Edits to a nanobody against a sulfur relay protein

Our target is a TusE/DsrC/DsvC family sulfur relay protein from Mailhella.

The target sequence, possibly one domain of the protein: MAEVSYEGKTFEVDEDGFLLRFDDWCPEWLDYVKESEGIAELSDDHKKVIDFLQDYYKKNGIAPMVRIMTKNTGYKLKDIYALFPSGPGKGACKMAGLPKPTGCV

The starting nanobody, numbered sequentially along the chain: EVQLVESGGGLVQPGGSLRLSCAASGRTSSIYYMGWFRQAPGQEREFVALIDWDTGDPDYSDSAKGRFTISRDNAKNTVYLQMNSLKPEDTGVYFCAAIDINSNDPHYWGQGTQVTVSS

A model of the two together, with the target as the first chain:
């Protein structure tokens, strides 16, 4: 679809900027999305959400639904938007390297 | 599938109040959250408030907390935003949004209603 270059690495992305393959996720991808979201530094709270998302995806092959995300992380939806301004999908799931869910925009 | 229709925007002086309404129609049984985002000119849409459709638990952005109240009427598939103590920085287009069972981000959006706060 498209490509993004960041600090000497090139990533294949979909039309909305999601990583095409989870296996391409790396620290440079994390830094790229962090900067595009305007996040100065990733906190432990950010990392907790990202780790949960990646673990869930590895086990289930799909991104968790938002209620699963909030229930299992203990964060409310407002906290997710505070941590990831673009929201649970375009913010958190994208930063975690999850592919865009089928049937989503 | 799901249509969202906002109403209640307008021009108001600082310190004033407005009440927005958003009625949902169509296949509304899959809605998890419903609420409001806003967009000032030249800015991206930002979260204002969302309400859990099943529990009624509200979530507010820091800028809305204490001044805005989101509520729902499940019988009418309608969500309301009571905006008090309005400030010029609240000016923007307010969009109703719904998050359904199949997505993590708002999938359904209304047309937007203009809120202008100026003296």
């Amino acid at each position: 679809m498209a490509e993004v270059s960041y600090e000497g690495k090139t990533f294949e992305v979909d039309e909305d900027g999601f990583l095409l393959r989870f296996d391409d996720w790396c620290p440079e991808w994390l830094d790229y999305v962090k900067e595009s979201e305007g996040i100065a530094e990733l906190s432990d709270d950010h990392k907790k959400v990202i780790d949960f998302l990646q673990d869930y995806y590895k086990k289930n092959g799909i991104a968790p639904m938002v209620r699963i995300m909030t229930k299992n992380t203990g964060y409310k939806l407002k906290d997710i938007y505070a941590l990831f301004p673009s929201g649970p999908g375009k913010g958190a799931c994208k930063m975690a390297g999850l592919p865009k869910p089928t049937g989503c925009v | 599938e799901v249509q969202l229709v906002e109403s209640g925007g307008g021009l108001v002086q600082p310190g004033g109040s407005l009440r927005l309404s958003c009625a949902a129609s169509g296949r509304t049984s899959s809605i998890y959250y419903m609420g409001w985002f806003r967009q000032a000119p030249g800015q991206e849409r930002e979260f204002v408030a969302l309400i859990d459709w099943d529990t009624g638990d509200p979530d507010y952005s820091d800028s809305a907390k204490g001044r805005f109240t989101i509520s729902r009427d499940n019988a009418k598939n309608t969500v309301y935003l009571q905006m008090n103590s309005l400030k010029p920085e609240d000016t923007g287009v307010y969009f109703c949004a719904a998050i359904d069972i199949n997505s993590n981000d708002p999938h359904y959006w209304g047309q937007g209603t203009q809120v202008t706060v100026s003296s």

Every structure and change in binding you meet here is predicted by computation, not measured.

We begin with Y33Q, in CDR1, where the binder's Tyr33 rests against the target's Val66 and Leu77. This is expected to hurt badly. The variant cannot be placed reliably on the target, probably because a flexible, polar glutamine covers these greasy side chains less well than a ring.

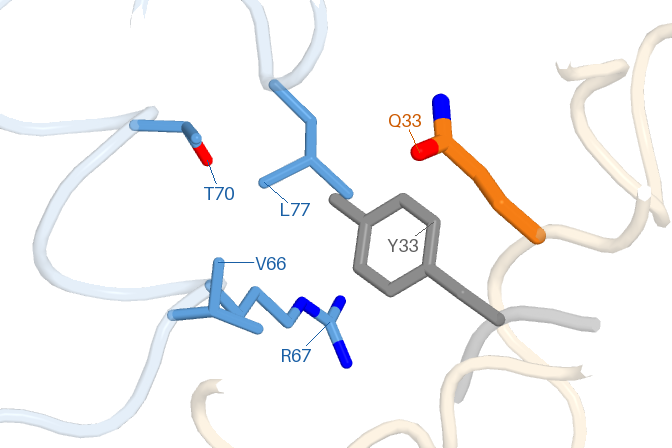
Y33Q, with the old side chain in gray, the new one in orange and target residues, including Val66 and Leu77, in blue. The close-ups each come from a single predicted structure, whose polar contacts are dashed; the discussion ignores those that don't recur across predictions.

Now take D105F, in CDR3. The binder's Asp105 hydrogen-bonds to the backbone of the target's Gly89 and Lys90. The edit is expected to hurt a great deal, and the binding position becomes uncertain. Aspartate likely accepts bonds from backbone amides near the start of a helix, which a phenyl ring cannot do.

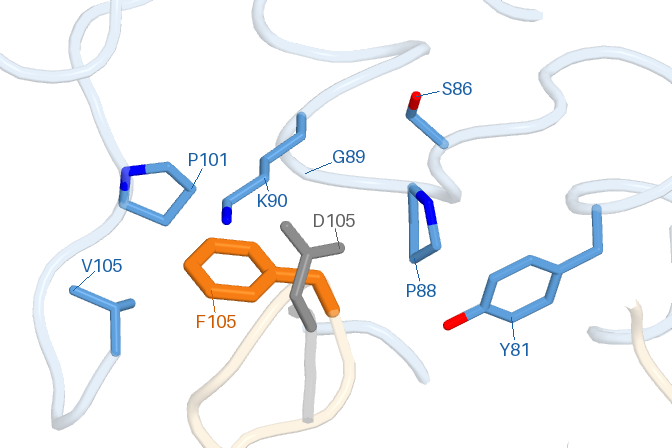
D105F near the target's Pro88, Gly89 and Lys90.

D59R reverses a charge in CDR2, where Asp59 forms a salt bridge with the target's Lys76 and lies against Lys78. We expect this to hurt severely. No dependable complex emerges, plausibly because arginine removes the bridge and brings a positive charge to two lysines.

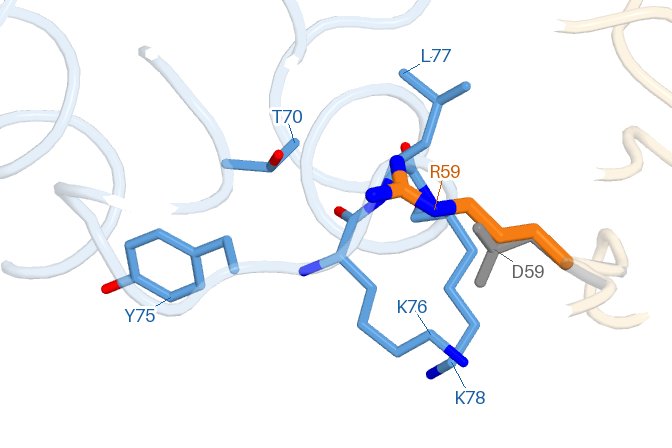
D59R laid onto the earlier design's pose, beside the target's Lys76, Leu77 and Lys78.

In P58D + S103D, the binder's Pro58 in CDR2 grazes the target's Lys76, and Ser103 in CDR3 grazes the target's Cys104. Predicted binding stays about the same, so we keep the starting design. Asp58 makes no lasting contact, while Asp103 and Asp59 gain hydrogen bonds to the target backbone at Val66 and Lys78, respectively. The binder's Asn104 loses its bond to Val66 and its contact with Pro88, so gains and losses may cancel.

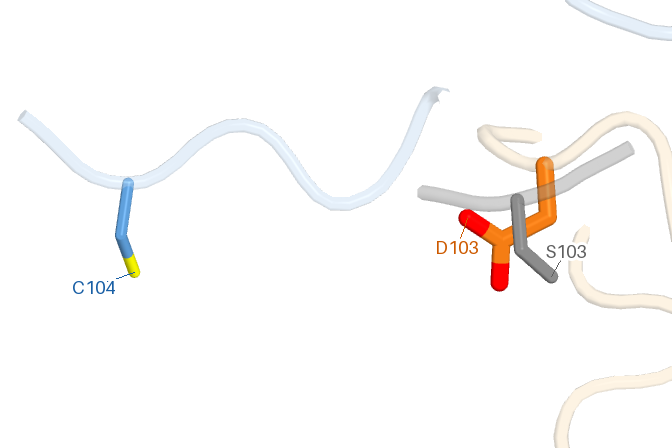
S103D beside the target's Cys104.

I101P + N104F changes CDR3 twice. Ile101 only brushes the target's Met65, whereas Asn104 hydrogen-bonds to the backbone of Pro64 and Val66 and touches Met65 and Pro88. The pair is expected to hurt. The new proline still brushes Met65, and Phe104 lies against the target's Pro64, Pro88, Gly89, Cys93 and Pro101, but without those hydrogen bonds. Packing may be a poor substitute here, though the proline could also be straining the loop.

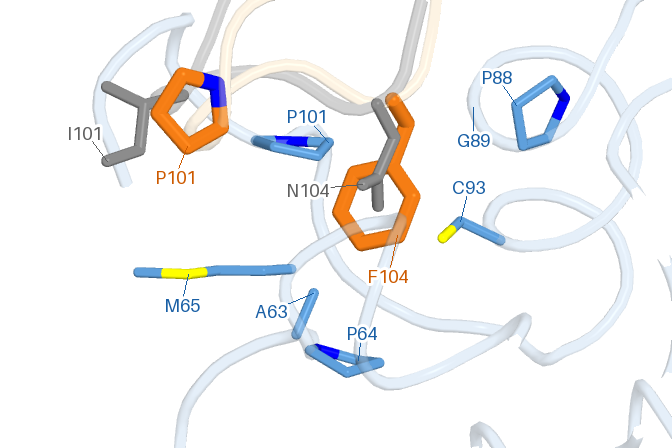
I101P + N104F near the target's Pro64, Met65, Pro88 and Cys93.

D59R + D105S replaces both the aspartate paired with the target's Lys76 and the one bonded to Gly89 and Lys90. It is expected to hurt heavily, and the modelled complex is unreliable. D59R does that by itself, so we learn little about the serine.

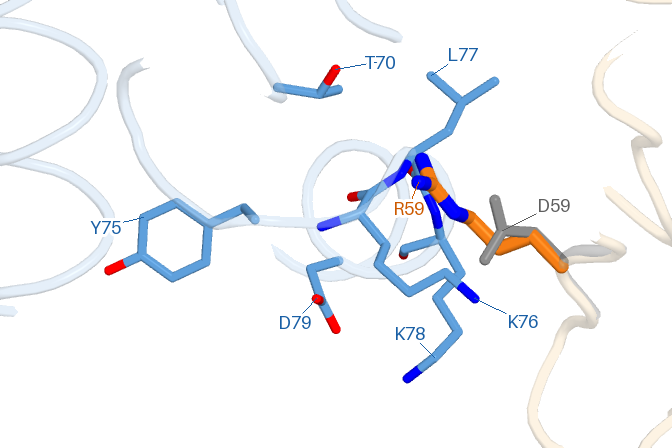
D59R laid onto the earlier design's pose, with the target's Lys76, Lys78 and Asp79.

Consider Y33F + D105E, which takes the hydroxyl from the ring touching the target's Val66 and Leu77, and lengthens the acid bonded to Gly89 and Lys90. Together they are expected to hurt greatly. The variant has no well-defined placement. Glutamate may overreach the backbone amides, or the hydroxyl may matter, and we cannot tell which.

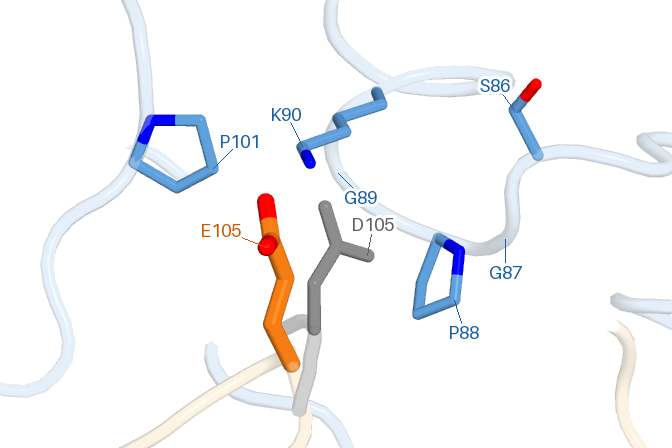
D105E near the target's Gly87, Pro88, Gly89 and Lys90.

D59V + N102S alters the binder's partner for Lys76, along with Asn102 in CDR3, which lightly touches the target's Met65 and Cys104. This is expected to hurt sharply. Again there is no trustworthy complex to inspect. The lost salt bridge is a likely cause, although the serine may contribute.

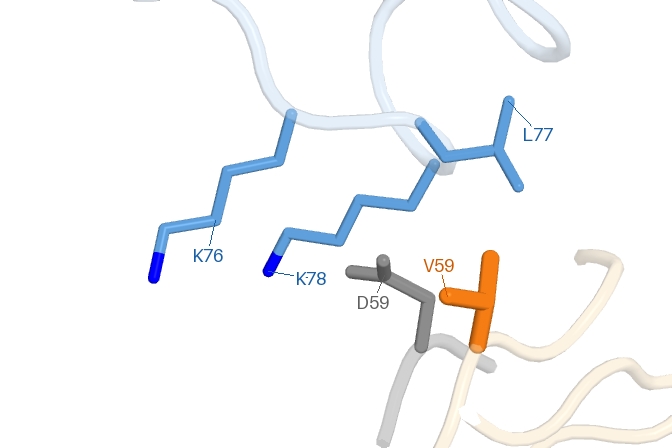
D59V beside the target's Lys76, Leu77 and Lys78.

With M34V + D100R, in CDR1 and CDR3, neither original residue keeps steady contact with the target. The pair is expected to help, and becomes the best design so far. Val34 makes no lasting contact, and Arg100 just reaches the target's Cys104. The binder's Asp59 and Ser103 gain hydrogen bonds to the backbone of Leu77 and Val66, respectively, while Asp54 loses its salt bridge to Arg67 and Asn104 its bond to Val66. The loops may settle differently, but we cannot credit either edit alone.

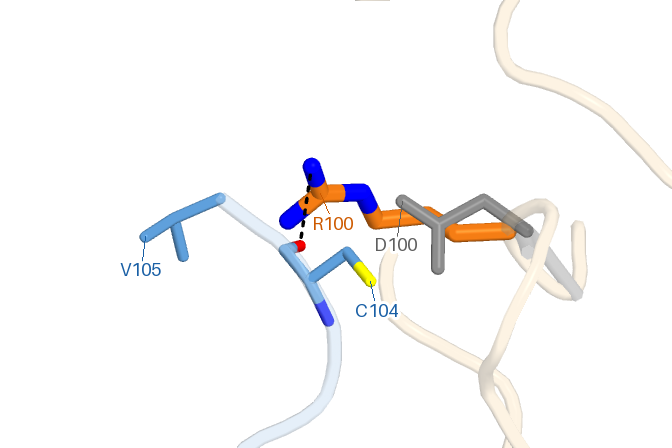
D100R near the target's Cys104 and Val105.

On that design, L50E replaces a CDR2 leucine that sits against the target's Leu77. The edit is expected to hurt. Glu50 still touches Leu77, and the binder's Ile99 moves closer to it, but Asp59 loses its bond to that residue's backbone. A charge is probably costly against this hydrophobic surface.

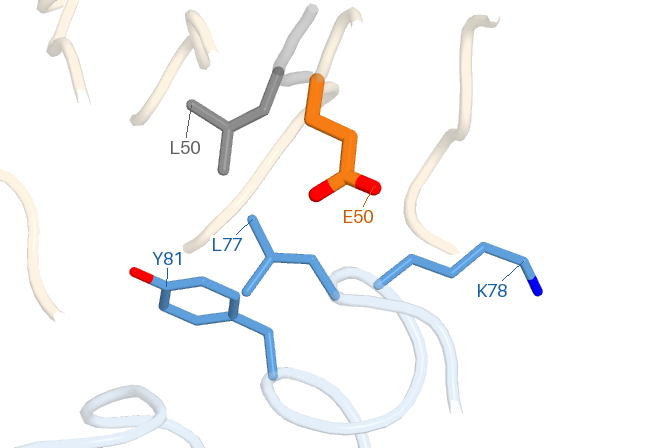
L50E beside the target's Leu77, Lys78 and Tyr81.

I99V + N102S shortens two CDR3 side chains. Ile99 skims the target's Val66 and Leu77, and Asn102 skims Met65. This too is expected to hurt. Val99 no longer reaches Leu77, while Ser102 settles against the target's Cys104. Thinner cover over Leu77 could matter, but these small shifts offer no clear explanation.

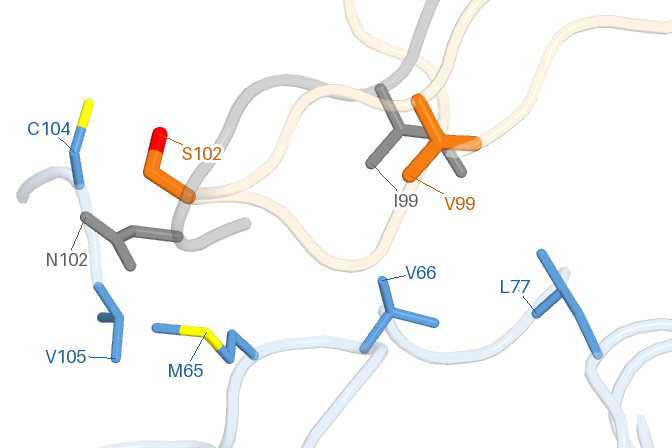
I99V + N102S with the target's Met65, Val66, Leu77 and Cys104.

S103G removes the side chain from a binder residue whose backbone hydrogen-bonds to the backbone of the target's Val66. It is expected to help greatly, and we carry it forward as the best design so far. That bond survives, and the binder's Asn104 gains one to the backbone of Gly89, though it stops touching Val66 and Asp59 loses its bond to Leu77. Glycine's small size and backbone freedom probably let the loop fit more comfortably.

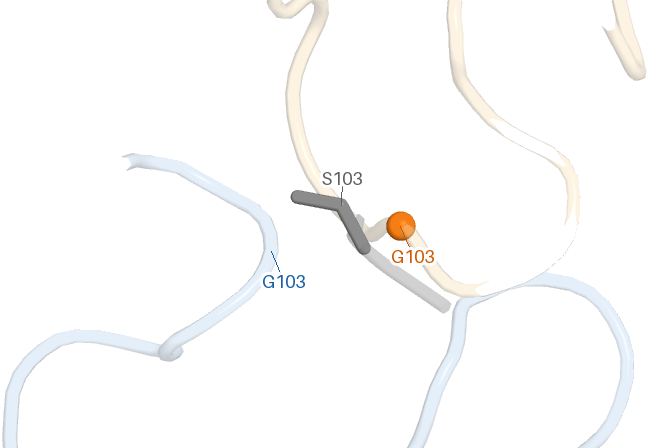
The binder's S103G edit beside the target's own Gly103.

Next comes I99R + H107F, in CDR3. Ile99 lightly touches the target's Val66 and Leu77, and His107 rests on the target's Val105 and hydrogen-bonds to its backbone. The combination is expected to hurt badly, leaving the binder's position in doubt. A long, charged arginine may fit poorly by those hydrophobic residues, but the phenylalanine could share the blame.

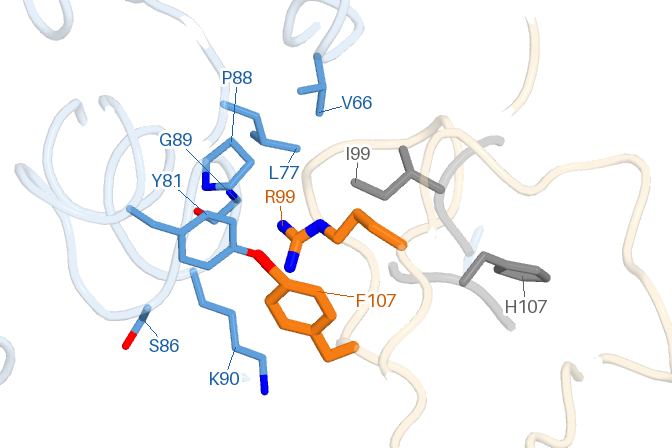
I99R + H107F with the target's Val66, Leu77, Tyr81 and Pro88.

S30I + H107D changes that same histidine on the target's Val105, together with Ser30 in CDR1, which has no regular target contact. These edits are expected to help, and both join the best design so far. Neither new residue touches the target steadily, but the binder's Arg100 gains a hydrogen bond to the backbone of the target's Thr102. The benefit may be indirect, and the histidine's contacts appear dispensable.

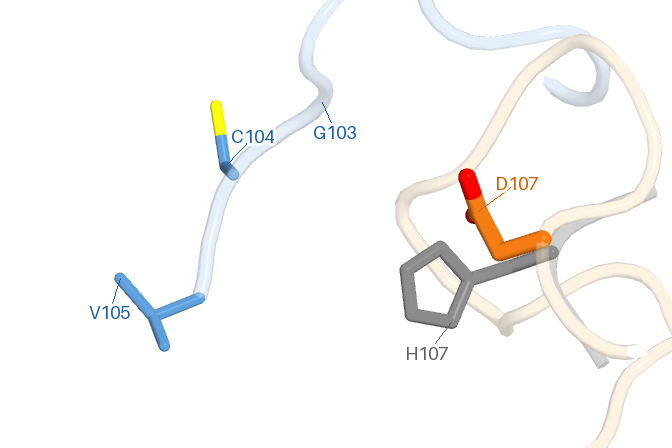
H107D near the target's Gly103, Cys104 and Val105.

In D59Q + G103L, the binder's Asp59 starts out paired with Lys76, and its Gly103 bonded to the backbone of Val66. We expect this to hurt substantially. Gln59 hydrogen-bonds to the backbone of the target's Leu77 and Lys78 but forms no salt bridge, and Leu103 only grazes Val66 and Pro101, without the backbone bond. The binder's Asp52 gains a salt bridge to Arg67, yet Tyr32 loses contact with Val66, and Arg100 and Asn102 lose bonds to Thr102 and Arg67, respectively. Both the missing charge and a crowded loop could contribute.

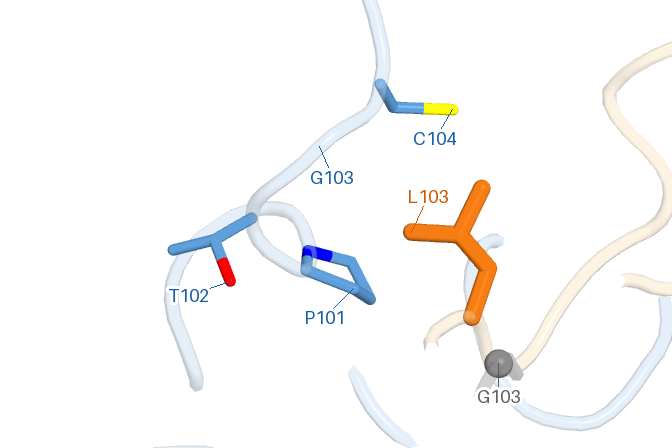
G103L near the target's Pro101, Thr102, Gly103 and Cys104.

D59Y + I99L replaces the aspartate at the target's Lys76 and Lys78 and the isoleucine skimming Val66 and Leu77. This is expected to hurt a great deal. Leu99 keeps the same light contacts and Tyr59 lies against both lysines, but the salt bridge is gone, as is the bond from the binder's Arg100 to Thr102. The missing negative charge is the likelier cause, as in the other variants at position 59.

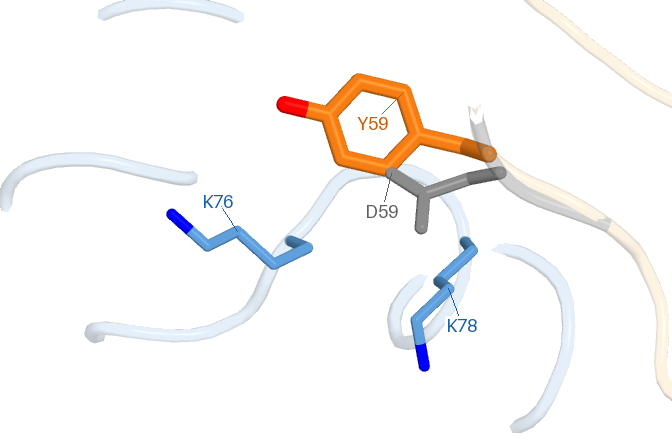
D59Y beside the target's Lys76 and Lys78.

The best design overall carries S30I + M34V + D100R + S103G + H107D. It is predicted to bind far better than the start, with a confidently modelled interface.

Its sequence is: EVQLVESGGGLVQPGGSLRLSCAASGRTSIIYYVGWFRQAPGQEREFVALIDWDTGDPDYSDSAKGRFTISRDNAKNTVYLQMNSLKPEDTGVYFCAAIRINGNDPDYWGQGTQVTVSS

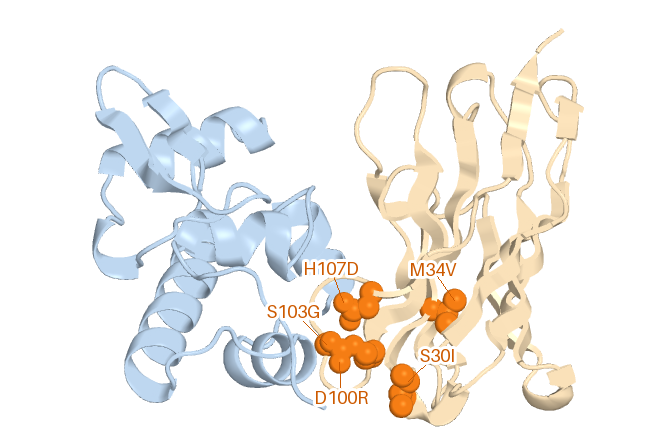
The final complex, with the target in pale blue, the binder in pale orange and side chains that differ from the start as orange spheres.

So what does this target want? The predictions favor an aspartate at binder position 59, facing the target's Lys76 and Lys78, and another at 105, bonded to the backbone of Gly89 and Lys90. They favor hydrophobic cover from the binder's Tyr33 and Leu50 over Leu77. Its Tyr32 on Val66 and Arg67, and its framework Phe37 and Phe47 on Tyr81, also carry the interface, though no variant tests them.

Within CDR3, the predictions favor glycine at 103, bonded to the backbone of Val66, and asparagine at 104, bonded to the backbone of Pro64 and Gly89. The binder's Arg100, reaching the target backbone at Thr102 and Cys104, and its Asn102, bonded to Arg67, look worth keeping, although neither is tested alone. The predictions argue against a positive charge at binder position 59, glutamine at 33, an acid at 50 and a ring at 105. Less certainly, they argue against neutral residues at 59, arginine at 99, and bulk at 103 or 104.